# Antibody Fv variants against a bacterial UPF0033 domain-containing protein

The starting design is an antibody Fv modelled against a bacterial UPF0033 domain-containing protein.

Starting design: VH: EVQLVESGGGLVQPGGSLRLSCAASGFTFSSYLMNWVRQAPGKGLEWVGEIWDKVLSYTTHYAESVKGRFTISRDDSKNSLYLQMNSLKTEDTAVYYCARESVYTVTAGGIEYTDFPWGQGTTVTVSS VL: DIVMTQTPLSLSVTPGQPASISCKSSQSRHEDRLAELINWVLQKPGQSPQRLIYEASNRDSGVPDRFSGSGSGTDFTLKISRVEAEDVGVYYCMQVLTTITFGQGTKLEIK

Target: MTQGPKVVNPDKHIDCIGLFCPMPIVKTREAMREMVLGQVLEMLSDDPGSDPDMRVWAERSGNELLEVSRARAIYRFLVRKTR

Predicted starting complex, target first:
């Protein structure tokens, strides 16, 4: 199994730890409005519902979900703005 | 090969201070959350605290039993994790382990899950 | 405060017989997702701890298939189908949330 891309320096970071569905998605959309095509957003969440929500949101919005990682109950999402 | 080697343990009087180190090798240290865990003689494992990586702003969290007295830090350029212990109490007597947090990662290229390695431990004795 | 309660605290088993260790979390939030946070750790005599099971039911590399983990909600179980001499030690359940909480440990001995 090949390793996925490694994005070390996202262009924008938002911290959604402590927030519940749907707020991590809402904050992601708000942050993306301020971003330029090709930039990468990093979002942190401790709500496990964010995992399926971010996957669905990225697919429907046309933005590219580059990475989902988890340590403990902390999820880290890297999303490239493509729309 | 992943290695974690603790050092700096010793005998110290109550109220004293001691600094532990954990030298890491065999992996990209700067990409991992790190833990300190201790075990008092004849007792079970007790989490002491953690430090997050640079992406997560080196955020630290501590067990209530050590909060305000212990400080976790790291130096990514030296692949080293530290535990500064102040105002030591006899109940702080333990073997102290460092441990690397597991990461579960999903990308277009696949799924990875890293192990959870522990060091060999260093012994701290707080006694008059 | 999260408490991880293990039962039994001590277990003496004839070689070749099964063993079962129970772990209950006091965490009530996200009960449907707690399995993602549950690990099992073994500390053999004189050794550092080593993880055996992650996400409640997945064996780490090199862990024999006689070890199995299960559970849902707040209740989790580690089973050893046929205990061997090398299995002696103290078994801990471990919940890895924003903090890490260990159970009290279960000492496994051969009789």
């Amino acid at each position: 199994m090949t390793q996925g891309p490694k994005v070390v320096n996202p262009d924008k970071h938002i911290d959604c730890i402590g927030l519940f569905c749907p707020m991590p998605i809402v904050k992601t959309r708000e942050a993306m409005r301020e971003m330029v095509l090709g930039q990468v957003l990093e979002m942190l969440s401790d709500d496990p519902g964010s995992d399926p929500d971010m996957r669905v949101w990225a697919e429907r919005s046309g933005n590219e979900l580059l990475e989902v990682s988890r340590a403990r109950a902390i999820y880290r999402f890297l999303v490239r703005k493509t729309r | 090969e992943v290695q974690l080697v603790e050092s700096g343990g010793g005998l110290v009087q109550p109220g004293g201070s001691l600094r532990l180190s954990c030298a890491a090798s065999g992996f990209t240290f700067s990409s991992y959350l790190m833990n300190w865990v201790r075990q008092a003689p004849g007792k079970g494992l007790e989490w002491v605290g953690e430090i997050w990586d640079k992406v997560l702003s080196y955020t630290t969290h501590y067990a209530e039993s050590v909060k305000g007295r212990f400080t976790i830090s790291r130096d990514d350029s030296k692949n080293s994790l530290y535990l500064q212990m102040n105002s030591l109490k006899t109940e702080d007597t333990a073997v102290y382990y460092c441990a690397r947090e597991s990461v579960y990662t999903v990308t277009a290229g696949g799924i990875e899950y890293t192990d959870f390695p522990w060091g060999q431990g260093t012994t701290v004795t707080v006694s008059s | 405060d999260i408490v991880m309660t293990q039962t039994p605290l001590s277990l003496s088993v004839t070689p070749g017989q099964p063993a079962s260790i129970s772990c209950k979390s006091s965490q009530s939030r996200h009960e449907d997702r707690l399995a993602e946070l549950i690990n099992w750790v073994l500390q053999k005599p004189g050794q550092s701890p080593q993880r055996l099971i992650y996400e409640a039911s997945n064996r780490d590399s090199g862990v024999p298939d006689r070890f199995s983990g299960s559970g849902s909600g707040t209740d989790f179980t580690l089973k050893i189908s046929r205990v061997e001499a090398e299995d002696v030690g103290v078994y801990y359940c471990m919940q890895v949330l924003t903090t890490i909480t260990f159970g009290q440990g279960t000492k496994l001995e051969i009789k």

Numbering runs sequentially along each chain. Target Arg72 sits on a loop between the two antibody chains, where it meets heavy-chain Asn35, Glu50 and Glu101 and light-chain Val96, Thr98 and Ile100. Heavy-chain CDR-H3 pairs its backbone with the target strand at Val68 and Arg70, while CDR-H2 rests on target Leu44, Ile74 and Arg76.

All structures and swap effects here are inferred from computed predictions, not measured.

## Heavy-chain T105D; light-chain L97I, I100R

Relative to the running best, initially the starting design, this design is predicted to bind far worse. It has no reliable pose. Heavy-chain Thr105 normally lies against target Glu67 and light-chain Ile100 against target Arg72, so both replacements may introduce charge repulsion.

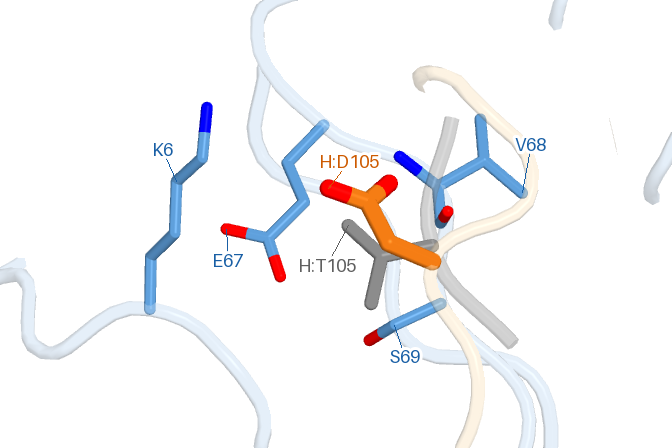
Heavy-chain T105D, old side chain gray and new orange, with target Glu67 and Ser69 in blue. The close-ups each come from a single predicted structure, whose polar contacts are dashed; a bond that most other predictions lack is treated as absent in the text.

## Heavy-chain E112D; light-chain R33Y, L97A, T98M

Judged against the running best, these swaps confer diminished predicted binding. The replaced residues include heavy-chain Glu112 against target Gln3, light-chain Arg33 against target Pro48, and light-chain Thr98, whose backbone bonds to target Arg72. The new pose is too uncertain to reveal a cause.

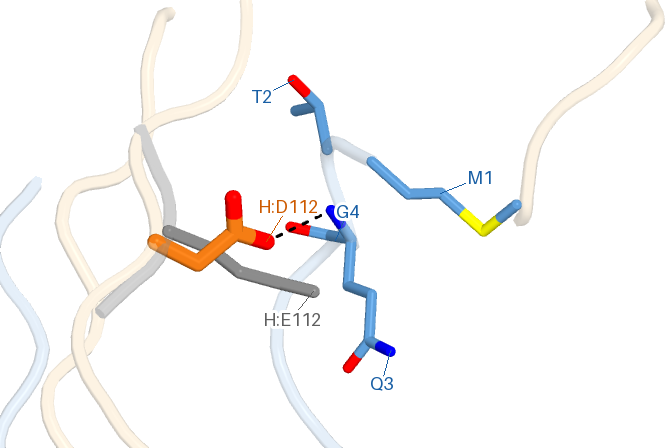
Heavy-chain E112D with target Thr2 and Gln3.

## Heavy-chain T105Y, T107Y; light-chain R33V

This variant is predicted to engage the target far less strongly than the running best does. No dependable pose emerges. Both threonines sit by the target strand around Glu67, where tyrosines may be too bulky.

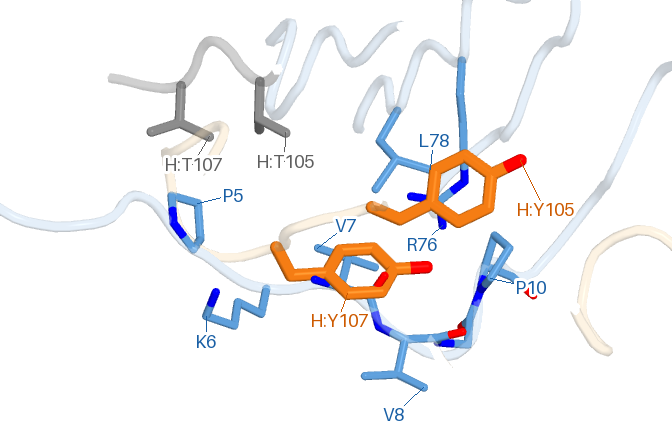
Heavy-chain T105Y and T107Y, overlaid on the earlier pose, with target Pro5 to Pro10, Arg76 and Leu78.

## Heavy-chain E101D, E112T; light-chain V96T

These swaps, compared with the running best, produce tighter predicted binding. Heavy-chain Asp101 keeps the salt bridge to target Arg72, Thr112 gives up target Gln3, and light-chain Thr96 now only grazes Arg72. Light-chain Arg33 replaces Leu37 against target Ala73. These contacts do not clearly explain the gain. All three swaps carry forward.

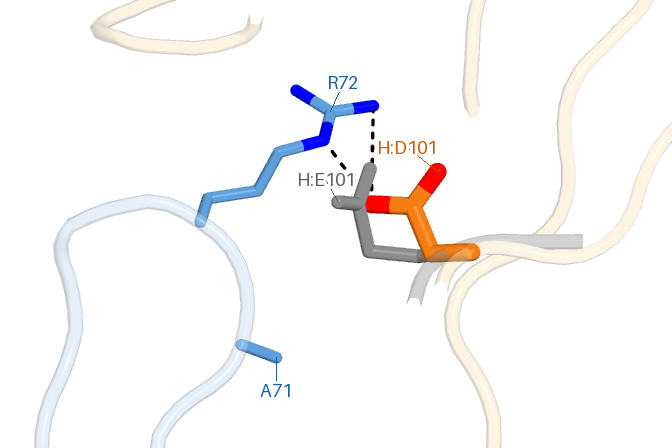
Heavy-chain E101D with target Ala71 and Arg72.

## Heavy-chain T28S, L33I

Under these swaps, predicted affinity hardly moves. Heavy-chain position 28 stays peripheral, and position 33 trades target Ala71 for Arg72, apparently an even exchange. Neither swap is kept.

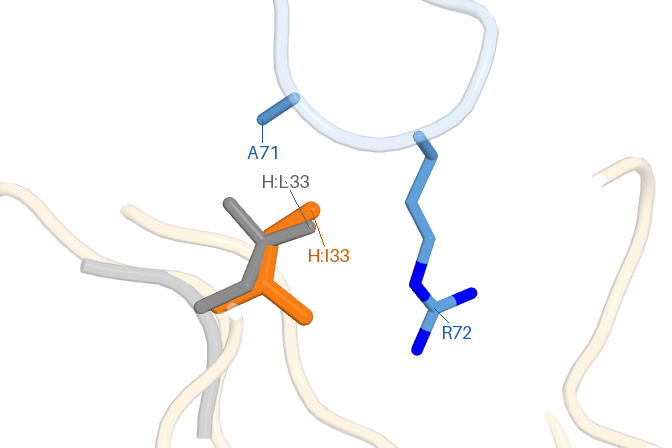
Heavy-chain L33I with target Ala71 and Arg72.

## Heavy-chain G26E, Y104A, T105N

For this binder, the combination is expected to hinder binding greatly. The design cannot be placed with confidence. In the running best, heavy-chain Tyr104 pairs with the backbone of target Arg70, and Thr105 rests on target Glu67 and Ser69. Losing two strand-favoring residues may destabilize that pairing.

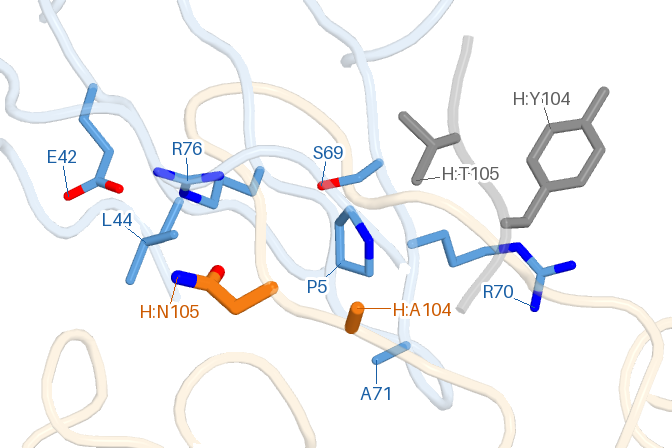
Heavy-chain Y104A and T105N, overlaid on the earlier pose, with target Ser69, Arg70 and Ala71.

## Heavy-chain D101E; light-chain L37F

Relative to the running best, this design is predicted to bind better. The restored heavy-chain Glu101 retains the salt bridge to target Arg72. Where light-chain Leu37 meets only Arg72, phenylalanine spans target Arg70, Arg72 and Ala73. Heavy-chain Leu33 and Trp52 also close on Arg72, suggesting a snugger fit around the loop. Both swaps carry forward.

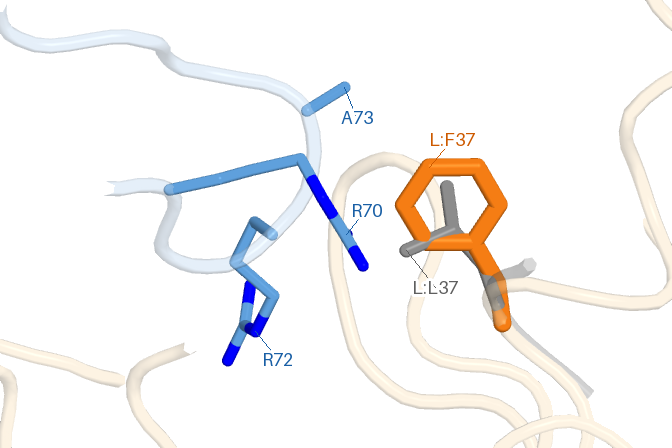
Light-chain L37F with target Arg70, Arg72 and Ala73.

## Heavy-chain V55E, T114S

Judged against the running best, this pair confers greatly diminished predicted binding. Heavy-chain Val55 rests on target Glu42 and Leu44. In a shifted pose, its replacement forms a salt bridge with target Lys6 but lies near the like-charged Glu42, which may cost more than the bridge returns. Heavy-chain Ser114 also loses touch with target Thr2.

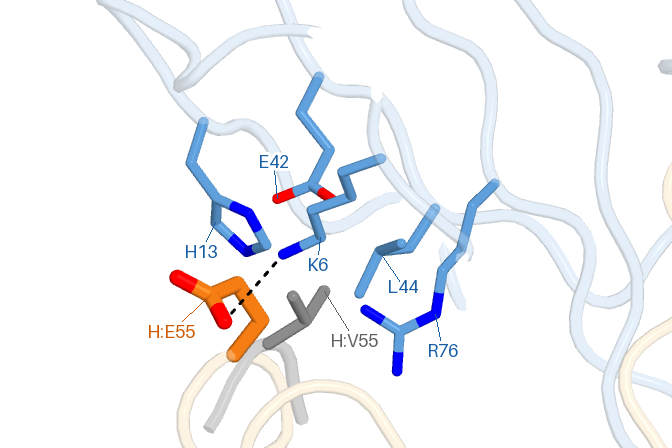
Heavy-chain V55E with target Lys6, His13 and Glu42.

## Heavy-chain T28A, E50D, V55I; light-chain I100F

This variant is modelled to engage the target less strongly than the running best does. Heavy-chain Ile55 adds contact with target His13, and heavy-chain Asp50 and light-chain Phe100 still hold target Arg72. However, heavy-chain Leu33 and Trp52 come away from Arg72, so the reshaped pocket may fit less well.

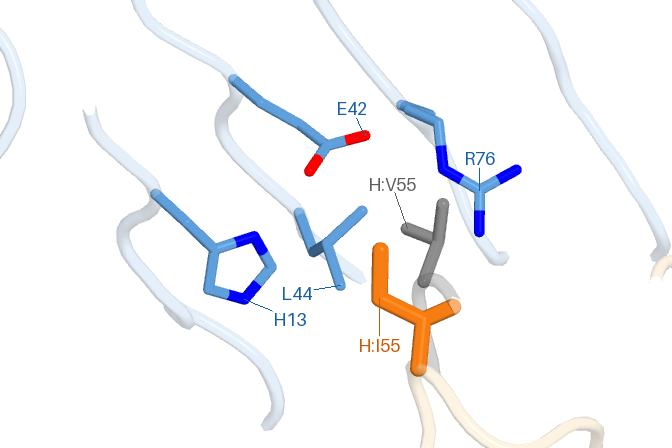
Heavy-chain V55I with target His13, Glu42 and Leu44.

## Heavy-chain Y32V; light-chain I100E

These swaps, compared with the running best, produce looser predicted binding. Light-chain Glu100 adds a salt bridge to target Arg72, but the pose moves and heavy-chain positions 32 and 103 lose target Pro5. An arginine already paired with acids may gain little from another.

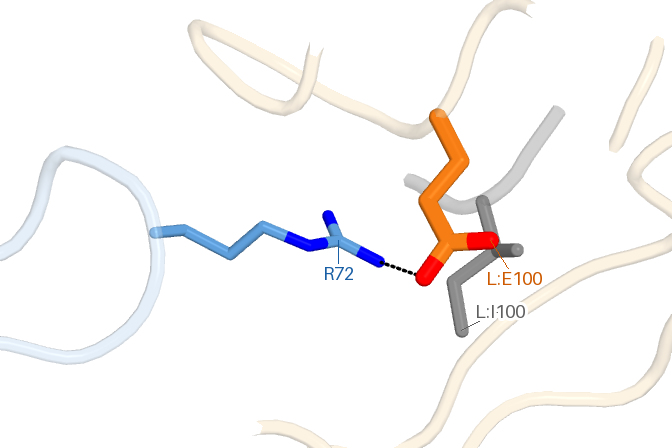
Light-chain I100E with target Arg72.

## Heavy-chain V55A, V106E, T107N, T112K

Under these swaps, predicted affinity moves upward. Heavy-chain Glu106 keeps the backbone bond to target Val68 and adds a salt bridge to Arg55 on a target helix. Heavy-chain Asn107 gains a hydrogen bond to target Glu67.

Heavy-chain Ala55 withdraws from target Glu42 and Leu44, while nearby heavy-chain Asp53 gains a salt bridge to target Arg76. Heavy-chain Lys112 makes no lasting contact. The new polar pairs plausibly drive the gain, though no swap is tested alone. All four carry forward.

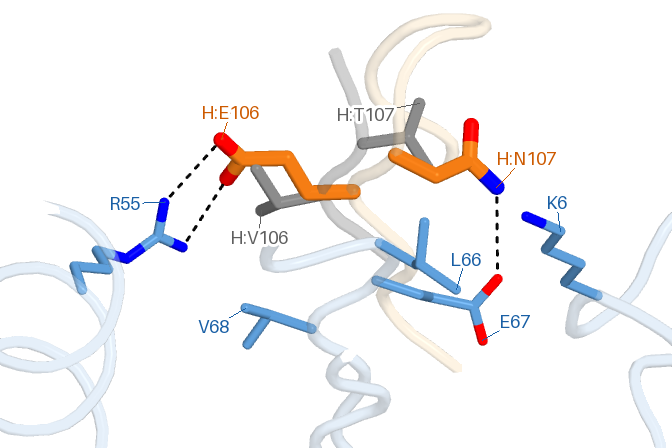
Heavy-chain V106E and T107N with target Arg55, Glu67 and Val68.

## Heavy-chain S31D, R100K, S102Y; light-chain T96A

For this binder, these swaps are predicted to hinder binding severely. No trustworthy pose shows why. Aspartate may suit target Pro5 less well than heavy-chain Ser31 does, or heavy-chain Tyr102 may crowd target Arg70 and Ala71, which serine only brushes.

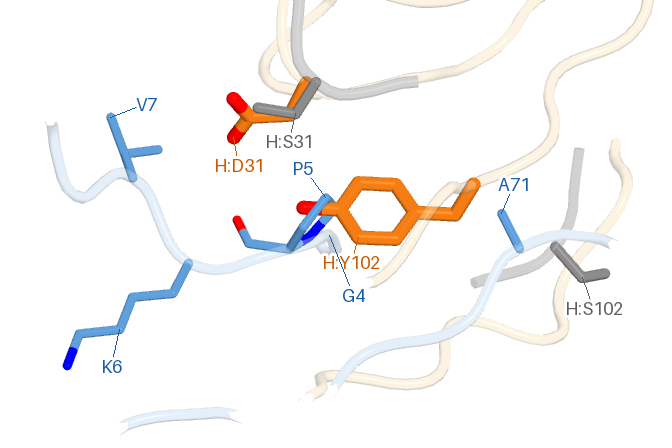
Heavy-chain S31D and S102Y, overlaid on the earlier pose, with target Pro5 and Ala71.

## Heavy-chain E101D; light-chain R33L, T99P

Relative to the running best, this design is expected to bind about the same. Light-chain Leu33 covers target Pro48 as arginine does, and light-chain Pro99 stays marginal. Heavy-chain Asp101 still touches target Arg72, but the salt bridge disappears, as does the hydrogen bond from heavy-chain Asn35. New packing on target Ile17 and Arg70 may compensate. The swaps are not kept.

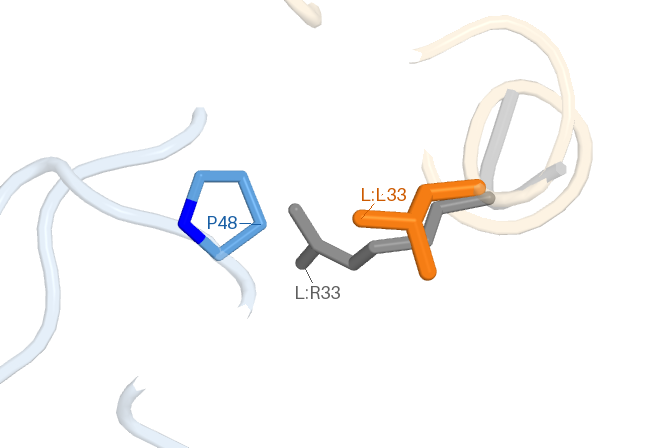
Light-chain R33L with target Pro48, the old binder overlaid on the new pose.

## Heavy-chain N35Q, E101Y

Judged against the running best, this pair confers much weaker predicted binding. Heavy-chain Gln35 loses the hydrogen bond to target Arg72, and heavy-chain Tyr101 touches that arginine without balancing its charge. The pose changes, and heavy-chain Leu33 and Trp52 also leave Arg72, consistent with a disrupted pocket.

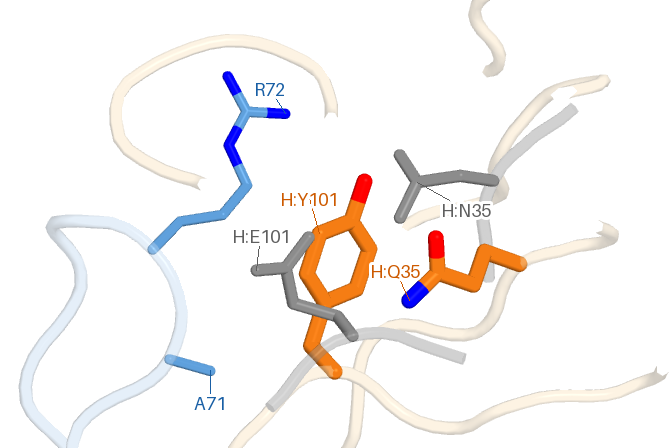
Heavy-chain N35Q and E101Y with target Ala71 and Arg72.

## Heavy-chain G26Y; light-chain F37W, T98W

This variant is expected to engage the target about as strongly as the running best does. Light-chain Trp37 hydrogen-bonds to the backbone of target Arg72, and light-chain Trp98 reaches target Asp46 and Ala73. Light-chain Arg33 loses target Pro48, perhaps offsetting these additions. Heavy-chain position 26 stays outside the interface. The running best stands.

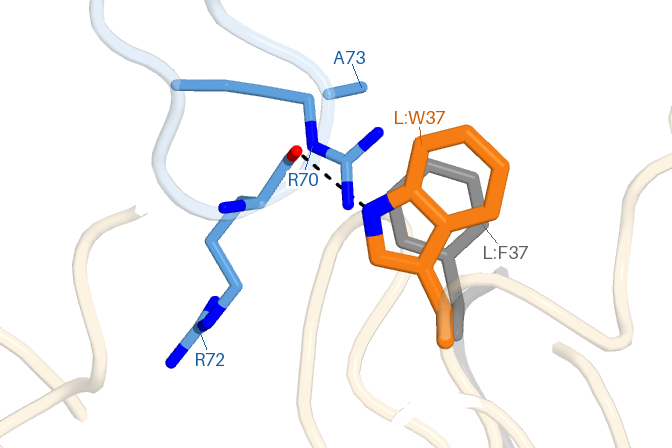
Light-chain F37W with target Arg70, Arg72 and Ala73.

## Heavy-chain D53N, V103L, Y104W

These swaps, compared with the running best, produce far looser predicted binding. Neutral heavy-chain Asn53 loses the salt bridge to target Arg76. Heavy-chain Leu103 moves from target Pro5 to Arg70, and heavy-chain Trp104 spreads along the strand. The altered pose sacrifices packing around target Arg72, which the added strand contact apparently cannot replace.

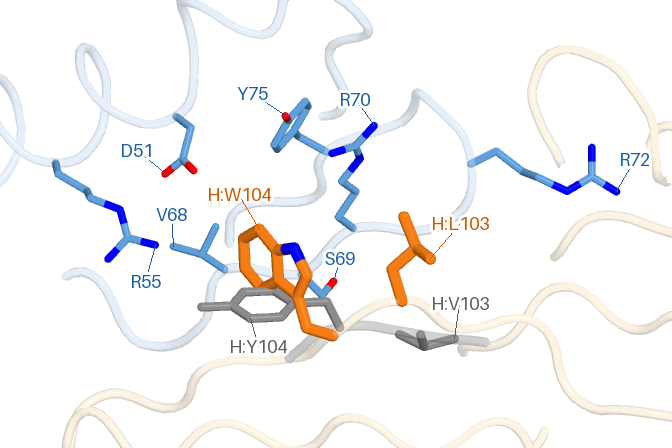
Heavy-chain V103L and Y104W with target Val68, Ser69, Arg70 and Tyr75.

## Heavy-chain Y104E, E106V

Under this pair, predicted affinity moves sharply downward. Both backbone bonds survive, and heavy-chain Glu104 gains a salt bridge to target Arg70. But heavy-chain Val106 cannot bridge to target Arg55, and heavy-chain Asn107 loses target Glu67. These losses, the missing tyrosine ring, or both may be responsible.

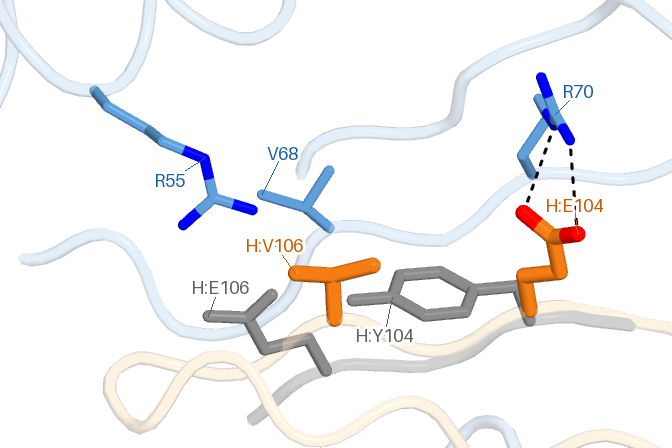
Heavy-chain Y104E and E106V with target Arg55, Val68 and Arg70.

## Heavy-chain L56I, E101Q

For this binder, these swaps are computed to hinder binding greatly. Heavy-chain Gln101 offers target Arg72 a hydrogen bond in place of a salt bridge. The missing charge is a likely contributor, although heavy-chain Ile56 also loses target Ile74, and heavy-chain Asn107 loses target Glu67.

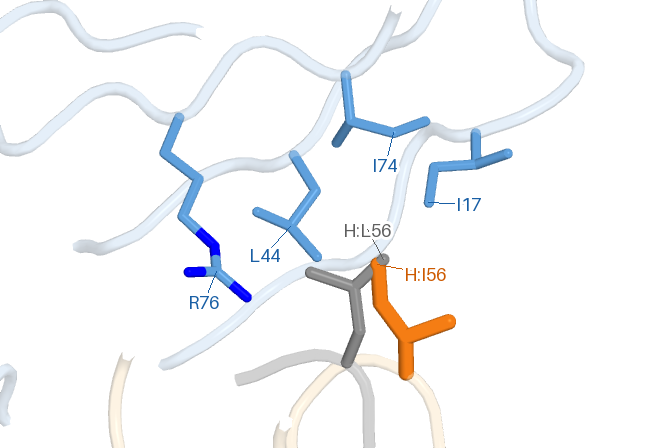
Heavy-chain L56I with target Leu44 and Ile74.

## The final design

The best design overall comes from heavy-chain V55A, V106E, T107N and T112K, and is predicted to bind far better than the start. Its net changes are heavy-chain V55A, V106E, T107N and E112K, with light-chain L37F and V96T.

Final design: VH: EVQLVESGGGLVQPGGSLRLSCAASGFTFSSYLMNWVRQAPGKGLEWVGEIWDKALSYTTHYAESVKGRFTISRDDSKNSLYLQMNSLKTEDTAVYYCARESVYTENAGGIKYTDFPWGQGTTVTVSS VL: DIVMTQTPLSLSVTPGQPASISCKSSQSRHEDRLAEFINWVLQKPGQSPQRLIYEASNRDSGVPDRFSGSGSGTDFTLKISRVEAEDVGVYYCMQTLTTITFGQGTKLEIK

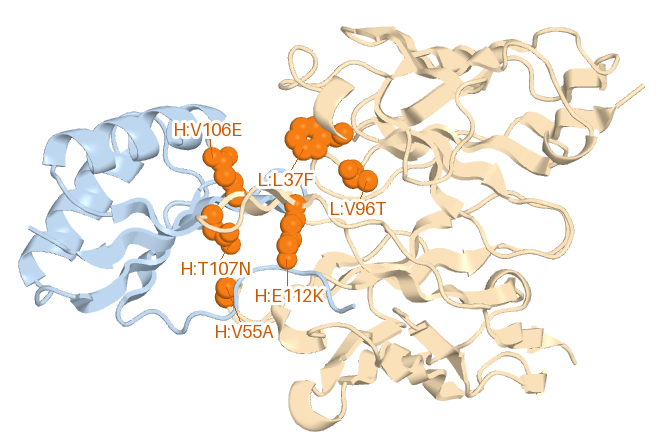
The final complex, target pale blue and binder pale orange, with side chains that differ from the start as orange spheres.

## What this target wants from a binder

Every design combines swaps, so preferences at single positions are inferences.

The predictions favor an acidic, closely fitted pocket for target Arg72. Heavy-chain Glu50 and Glu101 supply charge and Asn35 a hydrogen bond, while heavy-chain Leu33 and Trp52 and light-chain Phe37 and Ile100 form nonpolar walls. Aspartate appears tolerated at heavy-chain 101, as does tryptophan at light-chain 37.

They also favor backbone pairing with target Val68 and Arg70, with tyrosine and threonine kept at heavy-chain 104 and 105. Complementary polar groups complete the interface: heavy-chain Glu106 for target Arg55, heavy-chain Asn107 for target Glu67, heavy-chain Asp53 for target Arg76, and light-chain Glu55 for target Arg70.

The predictions disfavor designs that neutralize heavy-chain 101, replace heavy-chain Tyr104, heavy-chain Thr105 or light-chain Ile100, or put an acid beside target Glu42. An added salt bridge or larger ring is no assurance of better predicted binding when established contacts are lost along the way.